# A nanobody against an archaeal L7Ae-family protein

The surface this nanobody covered was built around an exposed β-strand edge, with a helix and a short loop alongside it. Hydrophobic side chains lay in the middle, while glutamates and an arginine stood around the rim. The target was an archaeal protein containing a ribosomal protein L7Ae/L30e/S12e/Gadd45 domain.

Target sequence: MTLKDLVEAKKANKISYGINVVLKLAKKKKLGKNSRVFVCRDTREETLKELETAGVEFEVLKNKKDISRELELDFDSEVFLIN

Starting nanobody: QVQLVESGGGLVQAGDSLRLSCAASGRTFSDYSVAWFRQAPGKEREFVAAISRSGRMRYYADSVRGRFTISKDNAKNTVNLRMNSLKSEDTAIYYCAATRSLRLSDLDRPEGYGYWGQGTQVTVSS

Computed backbone of the complex, before any changes:
Amino acid sequence: MTLKDLVEAKKANKISYGINVVLKLAKKKKLGKNSRVFVCRDTREETLKELETAGVEFEVLKNKKDISRELELDFDSEVFLIN
Amino acid sequence: QVQLVESGGGLVQAGDSLRLSCAASGRTFSDYSVAWFRQAPGKEREFVAAISRSGRMRYYADSVRGRFTISKDNAKNTVNLRMNSLKSEDTAIYYCAATRSLRLSDLDRPEGYGYWGQGTQVTVSS
């Protein structure tokens, strides 16, 4: 998975933001093999622990500001989901 | 204490695939986070990929993201690096490194890892 793929997912409106959407899907066992979870390099340890406790696999990306700039977001997010 | 041994290096052509393995002795990898680093002649050692103790967190250098995959094999007590679409700039000695505790700030820093293997040579000819 590359940052280019993340940009393409944003253009297709296929990104969900934040840990709560990931945890909700994990609890319902709807976070399947086609779902990809990403976190920023500067994600808080508490957020990482919640993902680990929920059994979520994830890949680490760049810092929040770098990702917001590349995705042209008006906000920062620690966690991203691509379906 | 854990001792690490890399294997799977060799001479390949650009575009080829190669699989490196890092085997642990004396301890199970389930207690360790693991990274691969590499060093080309005349260059500083650089980060390649890391995988957390649980295997759930993975991180890749931008230069290899999408081409390399790090994974754990608990049955064989190894950590593997599958390298696809190899390029001449991937030529280096590849080192396996391990630590019991891994913070995000230390993922790509050699100082975050206390145990190191001897390295395996990967040479990619054009």

Residues are numbered sequentially along each chain, with no antibody numbering scheme. All structures were computed, as was every verdict on whether an edit strengthened, weakened or preserved binding; nothing was measured.

In the starting model, the binder's CDR2 ran along the target's E57 to V60 and reached across to E52 on the helix. CDR3 covered the target's R41, L48 and V60. The binder's framework took part as well, with Y60 against the target's E59, and R65 forming a salt bridge to that glutamate while resting on the target's N-terminus. Each variant was made from the best design so far, called the working design, and compared with it.

## CDR2 along the strand edge

The first edit was R58→M. The binder's R58 formed a salt bridge with the target's E57, and its backbone was hydrogen-bonded to that of the target's F58 and V60. Applied to the starting nanobody, the edit yielded a far looser predicted binder. No reliable placement on the target emerged, so there were no new contacts to inspect. Methionine retains much of arginine's length but has no charge, which suggests that the pairing with E57 helped hold this stretch of backbone in register.

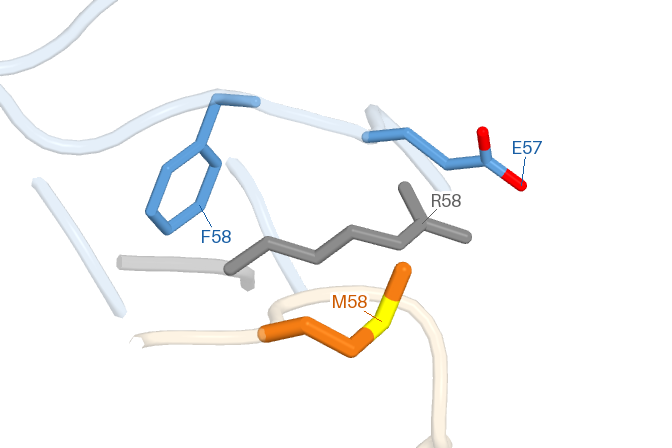
R58→M is shown beside the target's E57 and F58, with the old side chain in gray, the new one in orange and target residues in blue. Throughout, dashed lines are the polar contacts of just the one model drawn; the text goes by what most predictions agree on, which may be fewer bonds.

The next variant carried R56→H. The binder's R56 lay across the target's E52, G55, V56 and E57, making a salt bridge to E52 and a backbone hydrogen bond to F58. Compared with the working design, this variant showed a large loss of predicted affinity. Its position on the target was again uncertain. Histidine is shorter and mostly uncharged at neutral pH, so it probably could neither span the loop nor pair with the glutamate as arginine had.

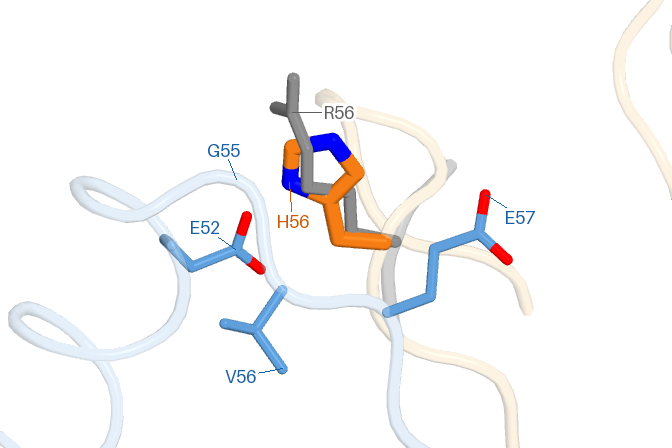
R56→H is shown with the target's E52, G55, V56 and E57.

## CDR3 around the target's R41

In CDR3, the binder's L104 sat against the target's R41, T43, L48 and V60, with a backbone hydrogen bond to R41. The edit here was L104→R, and the computed outcome for binding was a steep decline. The complex could not be modelled with confidence. A likely reason is that the edit put a long, charged side chain into a largely hydrophobic site, next to a target arginine of the same charge.

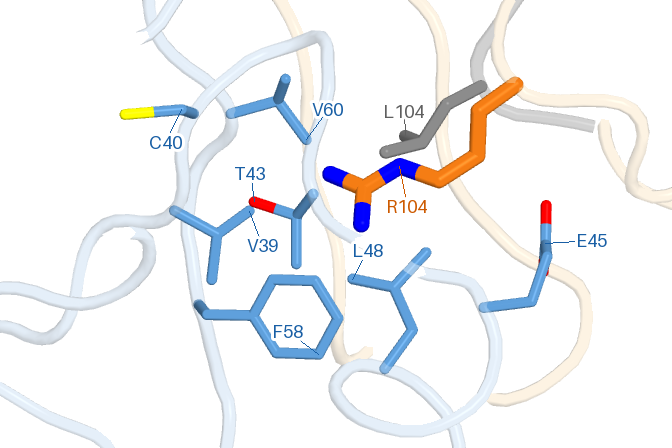
L104→R, with the variant laid onto the earlier design's pose, is shown among the target's V39, C40, T43, E45, L48, F58 and V60.

Farther along the loop, D108→S replaced the binder aspartate that formed a salt bridge with the target's R41. This yielded a looser binder in the prediction. The serine still made a hydrogen bond to R41, but a neutral hydroxyl presumably held the arginine less firmly than a carboxylate had.

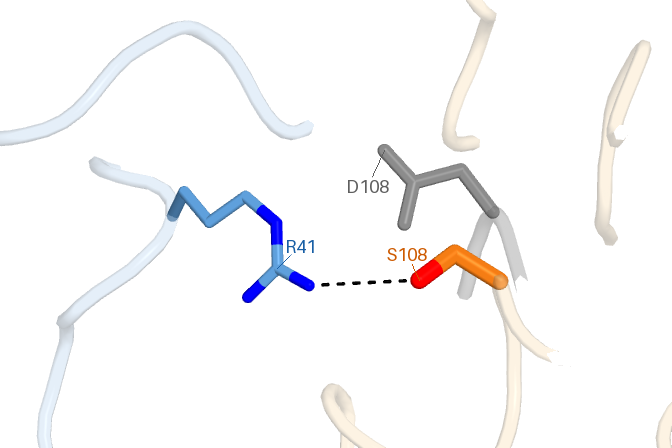
D108→S is shown with the target's R41.

## CDR2 facing the helix

The binder's S52 only grazed the target's E52, and S52→F put an aromatic ring in its place. Relative to the working design, predicted affinity fell. The phenylalanine did pack against the target's F58, but the nanobody shifted on the surface. The binder's R53 gained packing and a salt bridge with the target's E52, and the binder's S54 made a backbone hydrogen bond to it. Meanwhile, the binder's R56 lost its salt bridge to E52, and R58 lost its backbone pairing with the target's F58 and V60. The ring seems to have found room at the expense of the strand pairing.

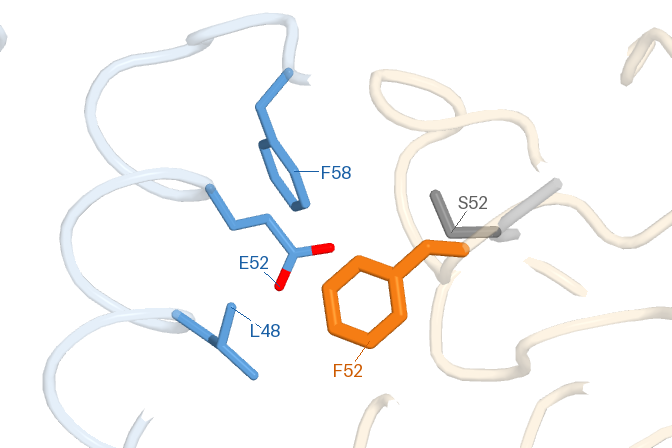
S52→F is shown with the target's L48, E52 and F58.

M57→V shortened a binder side chain that rested on the target's F58 and V60. The modelled result was a sharp decline in binding. Valine kept the contact with F58 but no longer reached V60. The binder's S54 and R56 also lost their polar links to the target's E52, and L104 lost its backbone hydrogen bond to the target's R41. Methionine's length and flexibility probably helped seat both loops, which a short, branched residue could not do.

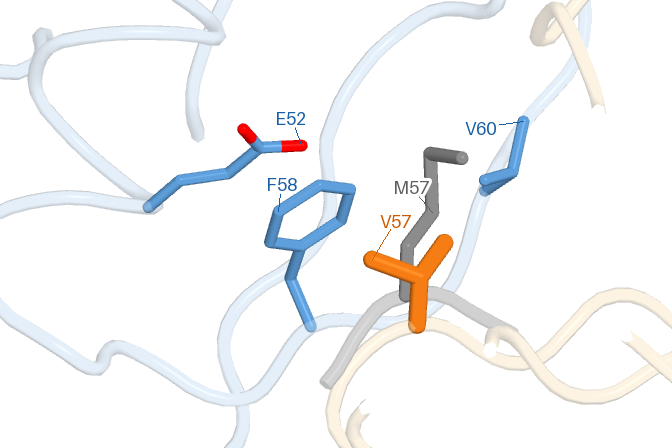
M57→V is shown with the target's E52, F58 and V60.

R56→K kept the positive charge where the binder's arginine had crossed the target's G55 to E57 and paired with E52. The edit yielded a much looser predicted binder. Lysine preserved the packing on G55, V56 and E57 and the backbone bond to F58, but lost both the packing and the salt bridge with E52. Taken with the histidine variant, this suggests that the site needed the reach and broad guanidinium group of arginine, and that charge alone was insufficient.

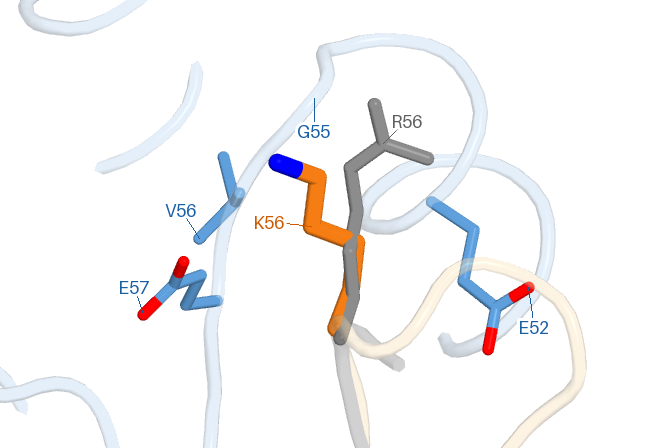
R56→K is shown with the target's E52, G55, V56 and E57.

## The polar rim on either side

D108→T again replaced the binder's salt-bridge partner for the target's R41. Against the working design, this variant showed a large loss of computed affinity, and the model offered no dependable binding geometry. Serine and threonine both removed the negative charge, the simplest explanation for their shared decline. Threonine's extra methyl group may have added crowding, though there were no contacts from which to confirm that.

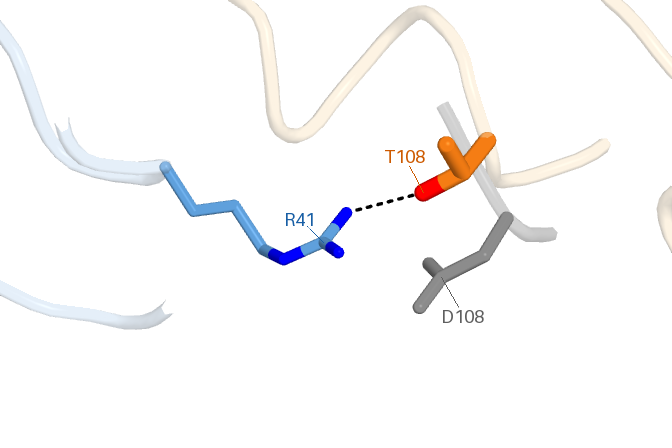
D108→T is shown with the target's R41.

On the helix side, the next edit was S52→H, at the binder serine that just brushed the target's E52. Predicted binding declined severely, and the nanobody had no well-defined position on the target. Histidine can donate a hydrogen bond to glutamate, but as with phenylalanine, its ring may have been too large for this spot.

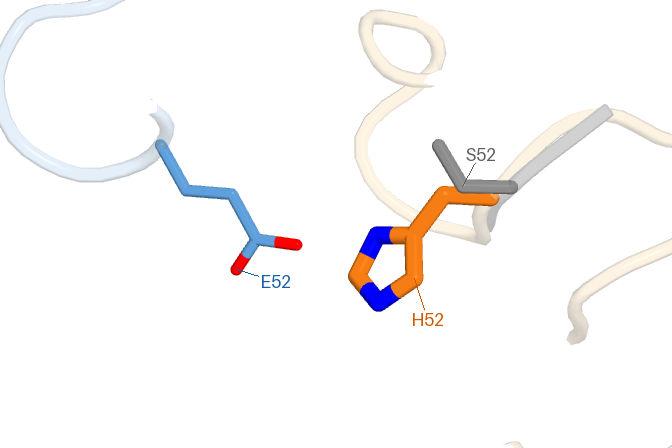
S52→H is shown with the target's E52.

## Packing beneath CDR3 and CDR2

L104→I exchanged one isomer for another where the binder's leucine met the target's R41, T43, L48 and V60. This edit yielded a tighter predicted binder, and the variant became the working design. Isoleucine kept the backbone hydrogen bond to R41 and the packing on R41, L48 and V60, while giving up T43. With no contact added, the contacts alone did not explain the gain. Its branching closer to the backbone may have fitted the site better or steadied the loop, and unlike arginine it kept the position hydrophobic.

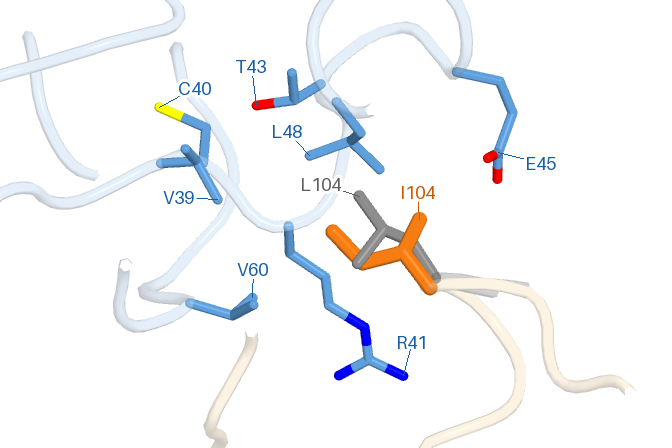
L104→I is shown among the target's V39, C40, R41, T43, E45, L48 and V60.

On that background, S52→G removed the binder side chain that had been in marginal contact with the target's E52. Compared with the working design, predicted affinity was essentially unchanged, and the edit was not kept. Glycine made no persistent contact with the target, and the binder's I104 lost its packing and backbone bond with the target's R41 at no evident cost. The serine hydroxyl apparently contributed little, consistent with smallness being what mattered here.

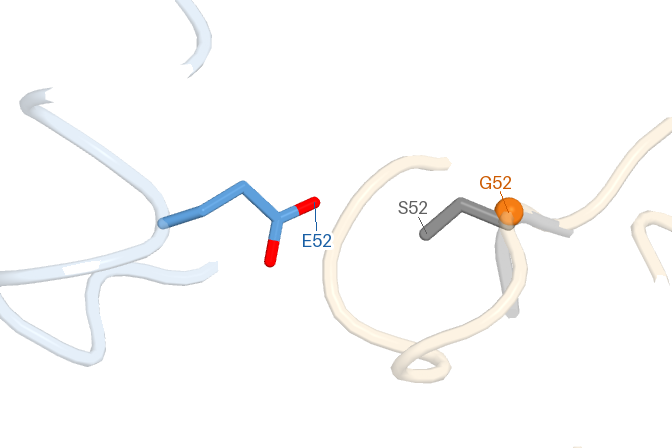
S52→G is shown with the target's E52.

## CDR3 outside the contact surface

The binder's L102 had no consistent contact with the target. It was changed by L102→D, and the computed outcome was a large improvement, so this variant became the working design, with I104 retained. The aspartate made no lasting target contact either. Elsewhere, the binder's framework residue D62 gained a salt bridge with the target's K62, while the binder's I104 and S105 lost their backbone hydrogen bonds to the target's R41. The effect therefore appeared indirect. Replacing a hydrophobic side chain with a charged one may have altered how CDR3 sat, but the contacts left the mechanism unsettled.

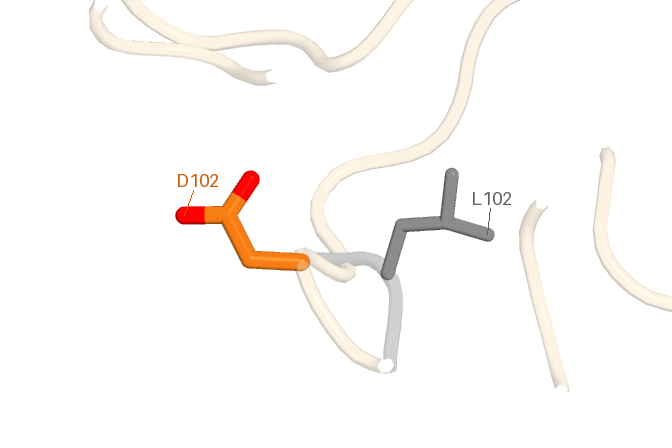
L102→D is shown alone, with no target residue close enough to be drawn.

## Side-chain size along the margins

With I104 and D102 in place, S52→W was tried at the binder serine that skimmed the target's E52. It yielded a looser binder in the model. Tryptophan packed against the target's L48, E52 and F58, so the variant gained contacts at this position and still fared worse. The cost of accommodating the indole probably outweighed that packing.

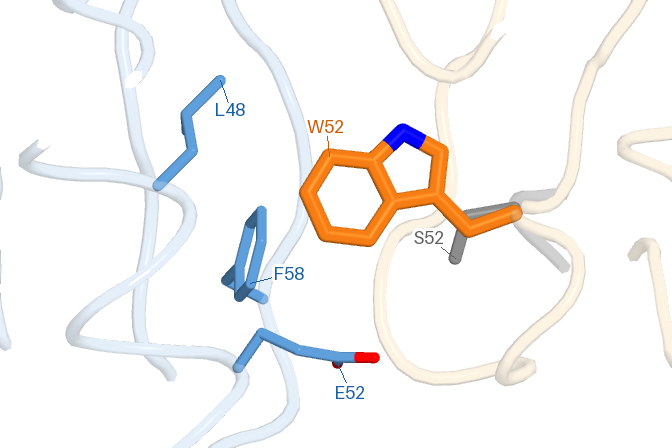
S52→W is shown with the target's L48, E52 and F58.

S52→F was then repeated on this newer background, where the binder's serine still had only a glancing contact with the target's E52. In comparison to the working design, the variant showed a large loss of predicted affinity. This time the phenylalanine did little more than brush E52, without the packing on the target's F58 seen earlier. The contacts did not account for the size of the drop, but every ring tried at this position had been unfavorable, whether or not it found something to rest on.

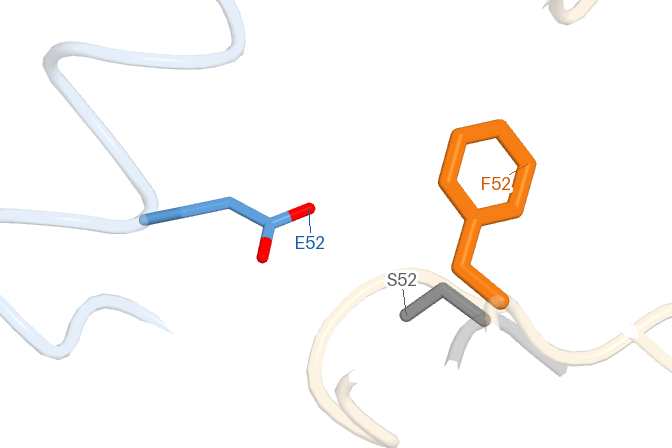
S52→F on the newer background is shown with the target's E52.

In CDR3, S105→T added a methyl group to a binder residue that by now lay only at the fringe of the target's R41. The computed outcome was no appreciable change, and serine stayed in the working design. Threonine was just as peripheral to R41, so its methyl probably had little to pack against or collide with.

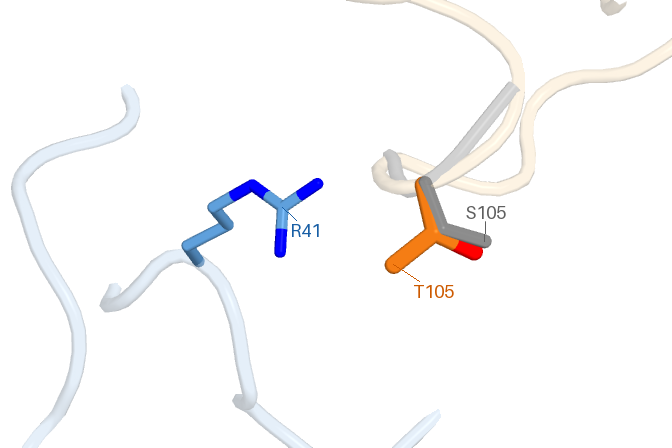
S105→T is shown with the target's R41.

In CDR2, S54→W replaced the binder serine that was hydrogen-bonded to the target's E52. The edit yielded a looser predicted binder. Tryptophan still made a hydrogen bond to E52 and packed against it too, but the binder's R56 lost its salt bridge to that glutamate. The indole seems to have displaced a more valuable partner, in line with the poor showing of R56→K, which lost the same bridge.

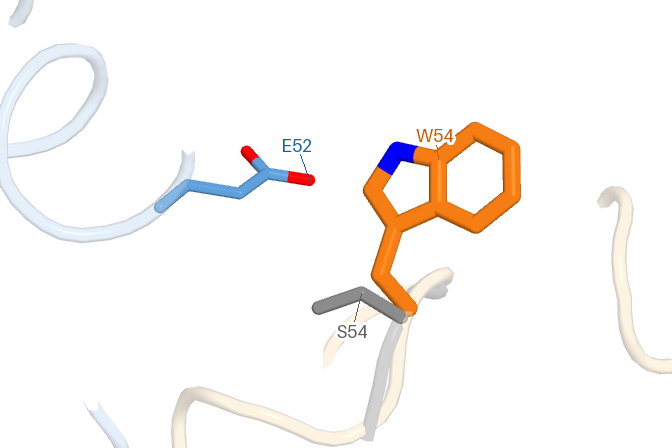
S54→W is shown with the target's E52.

## What this target wants from a binder

The best design overall carried L104→I + L102→D. It was predicted to bind far better than the starting nanobody, and its interface was modelled with confidence.

Final nanobody: QVQLVESGGGLVQAGDSLRLSCAASGRTFSDYSVAWFRQAPGKEREFVAAISRSGRMRYYADSVRGRFTISKDNAKNTVNLRMNSLKSEDTAIYYCAATRSDRISDLDRPEGYGYWGQGTQVTVSS

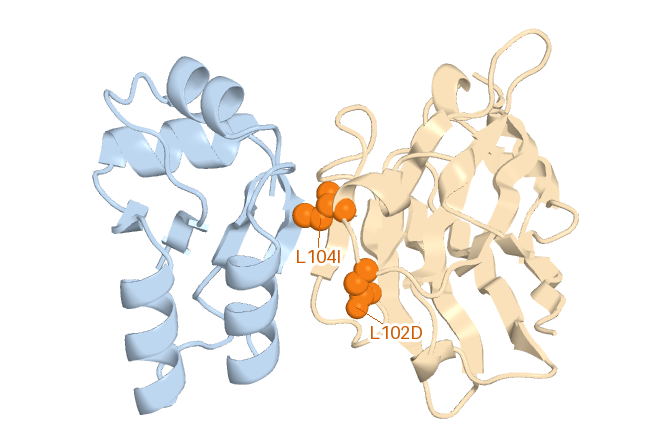
The whole final complex is shown with the target in pale blue, the binder in pale orange and the side chains that differ from the start as orange spheres.

The predictions favored a CDR2 that paired its backbone with the target's F58 and V60, supported by arginines at binder positions 56 and 58 for the target's E52 and E57. Between them, position 57 did better with methionine, long enough to cover both F58 and V60, than with valine. In CDR3, they favored isoleucine at 104 against the target's R41, L48 and V60, a carboxylate at 108 for R41, and aspartate over leucine at the noncontacting position 102. The binder's Y59, Y60, D62 and R65 completed the modelled interface, but were never edited.

The predictions argued against rings at binder position 52, where serine or glycine sufficed, and against tryptophan at 54, where serine left room for the neighboring salt bridge. They also disfavored arginine at 104 and neutral replacements at 58 or 108, and even lysine could not stand in for R56. Around the target's E52, added bulk did not pay in these models, even when it brought new packing.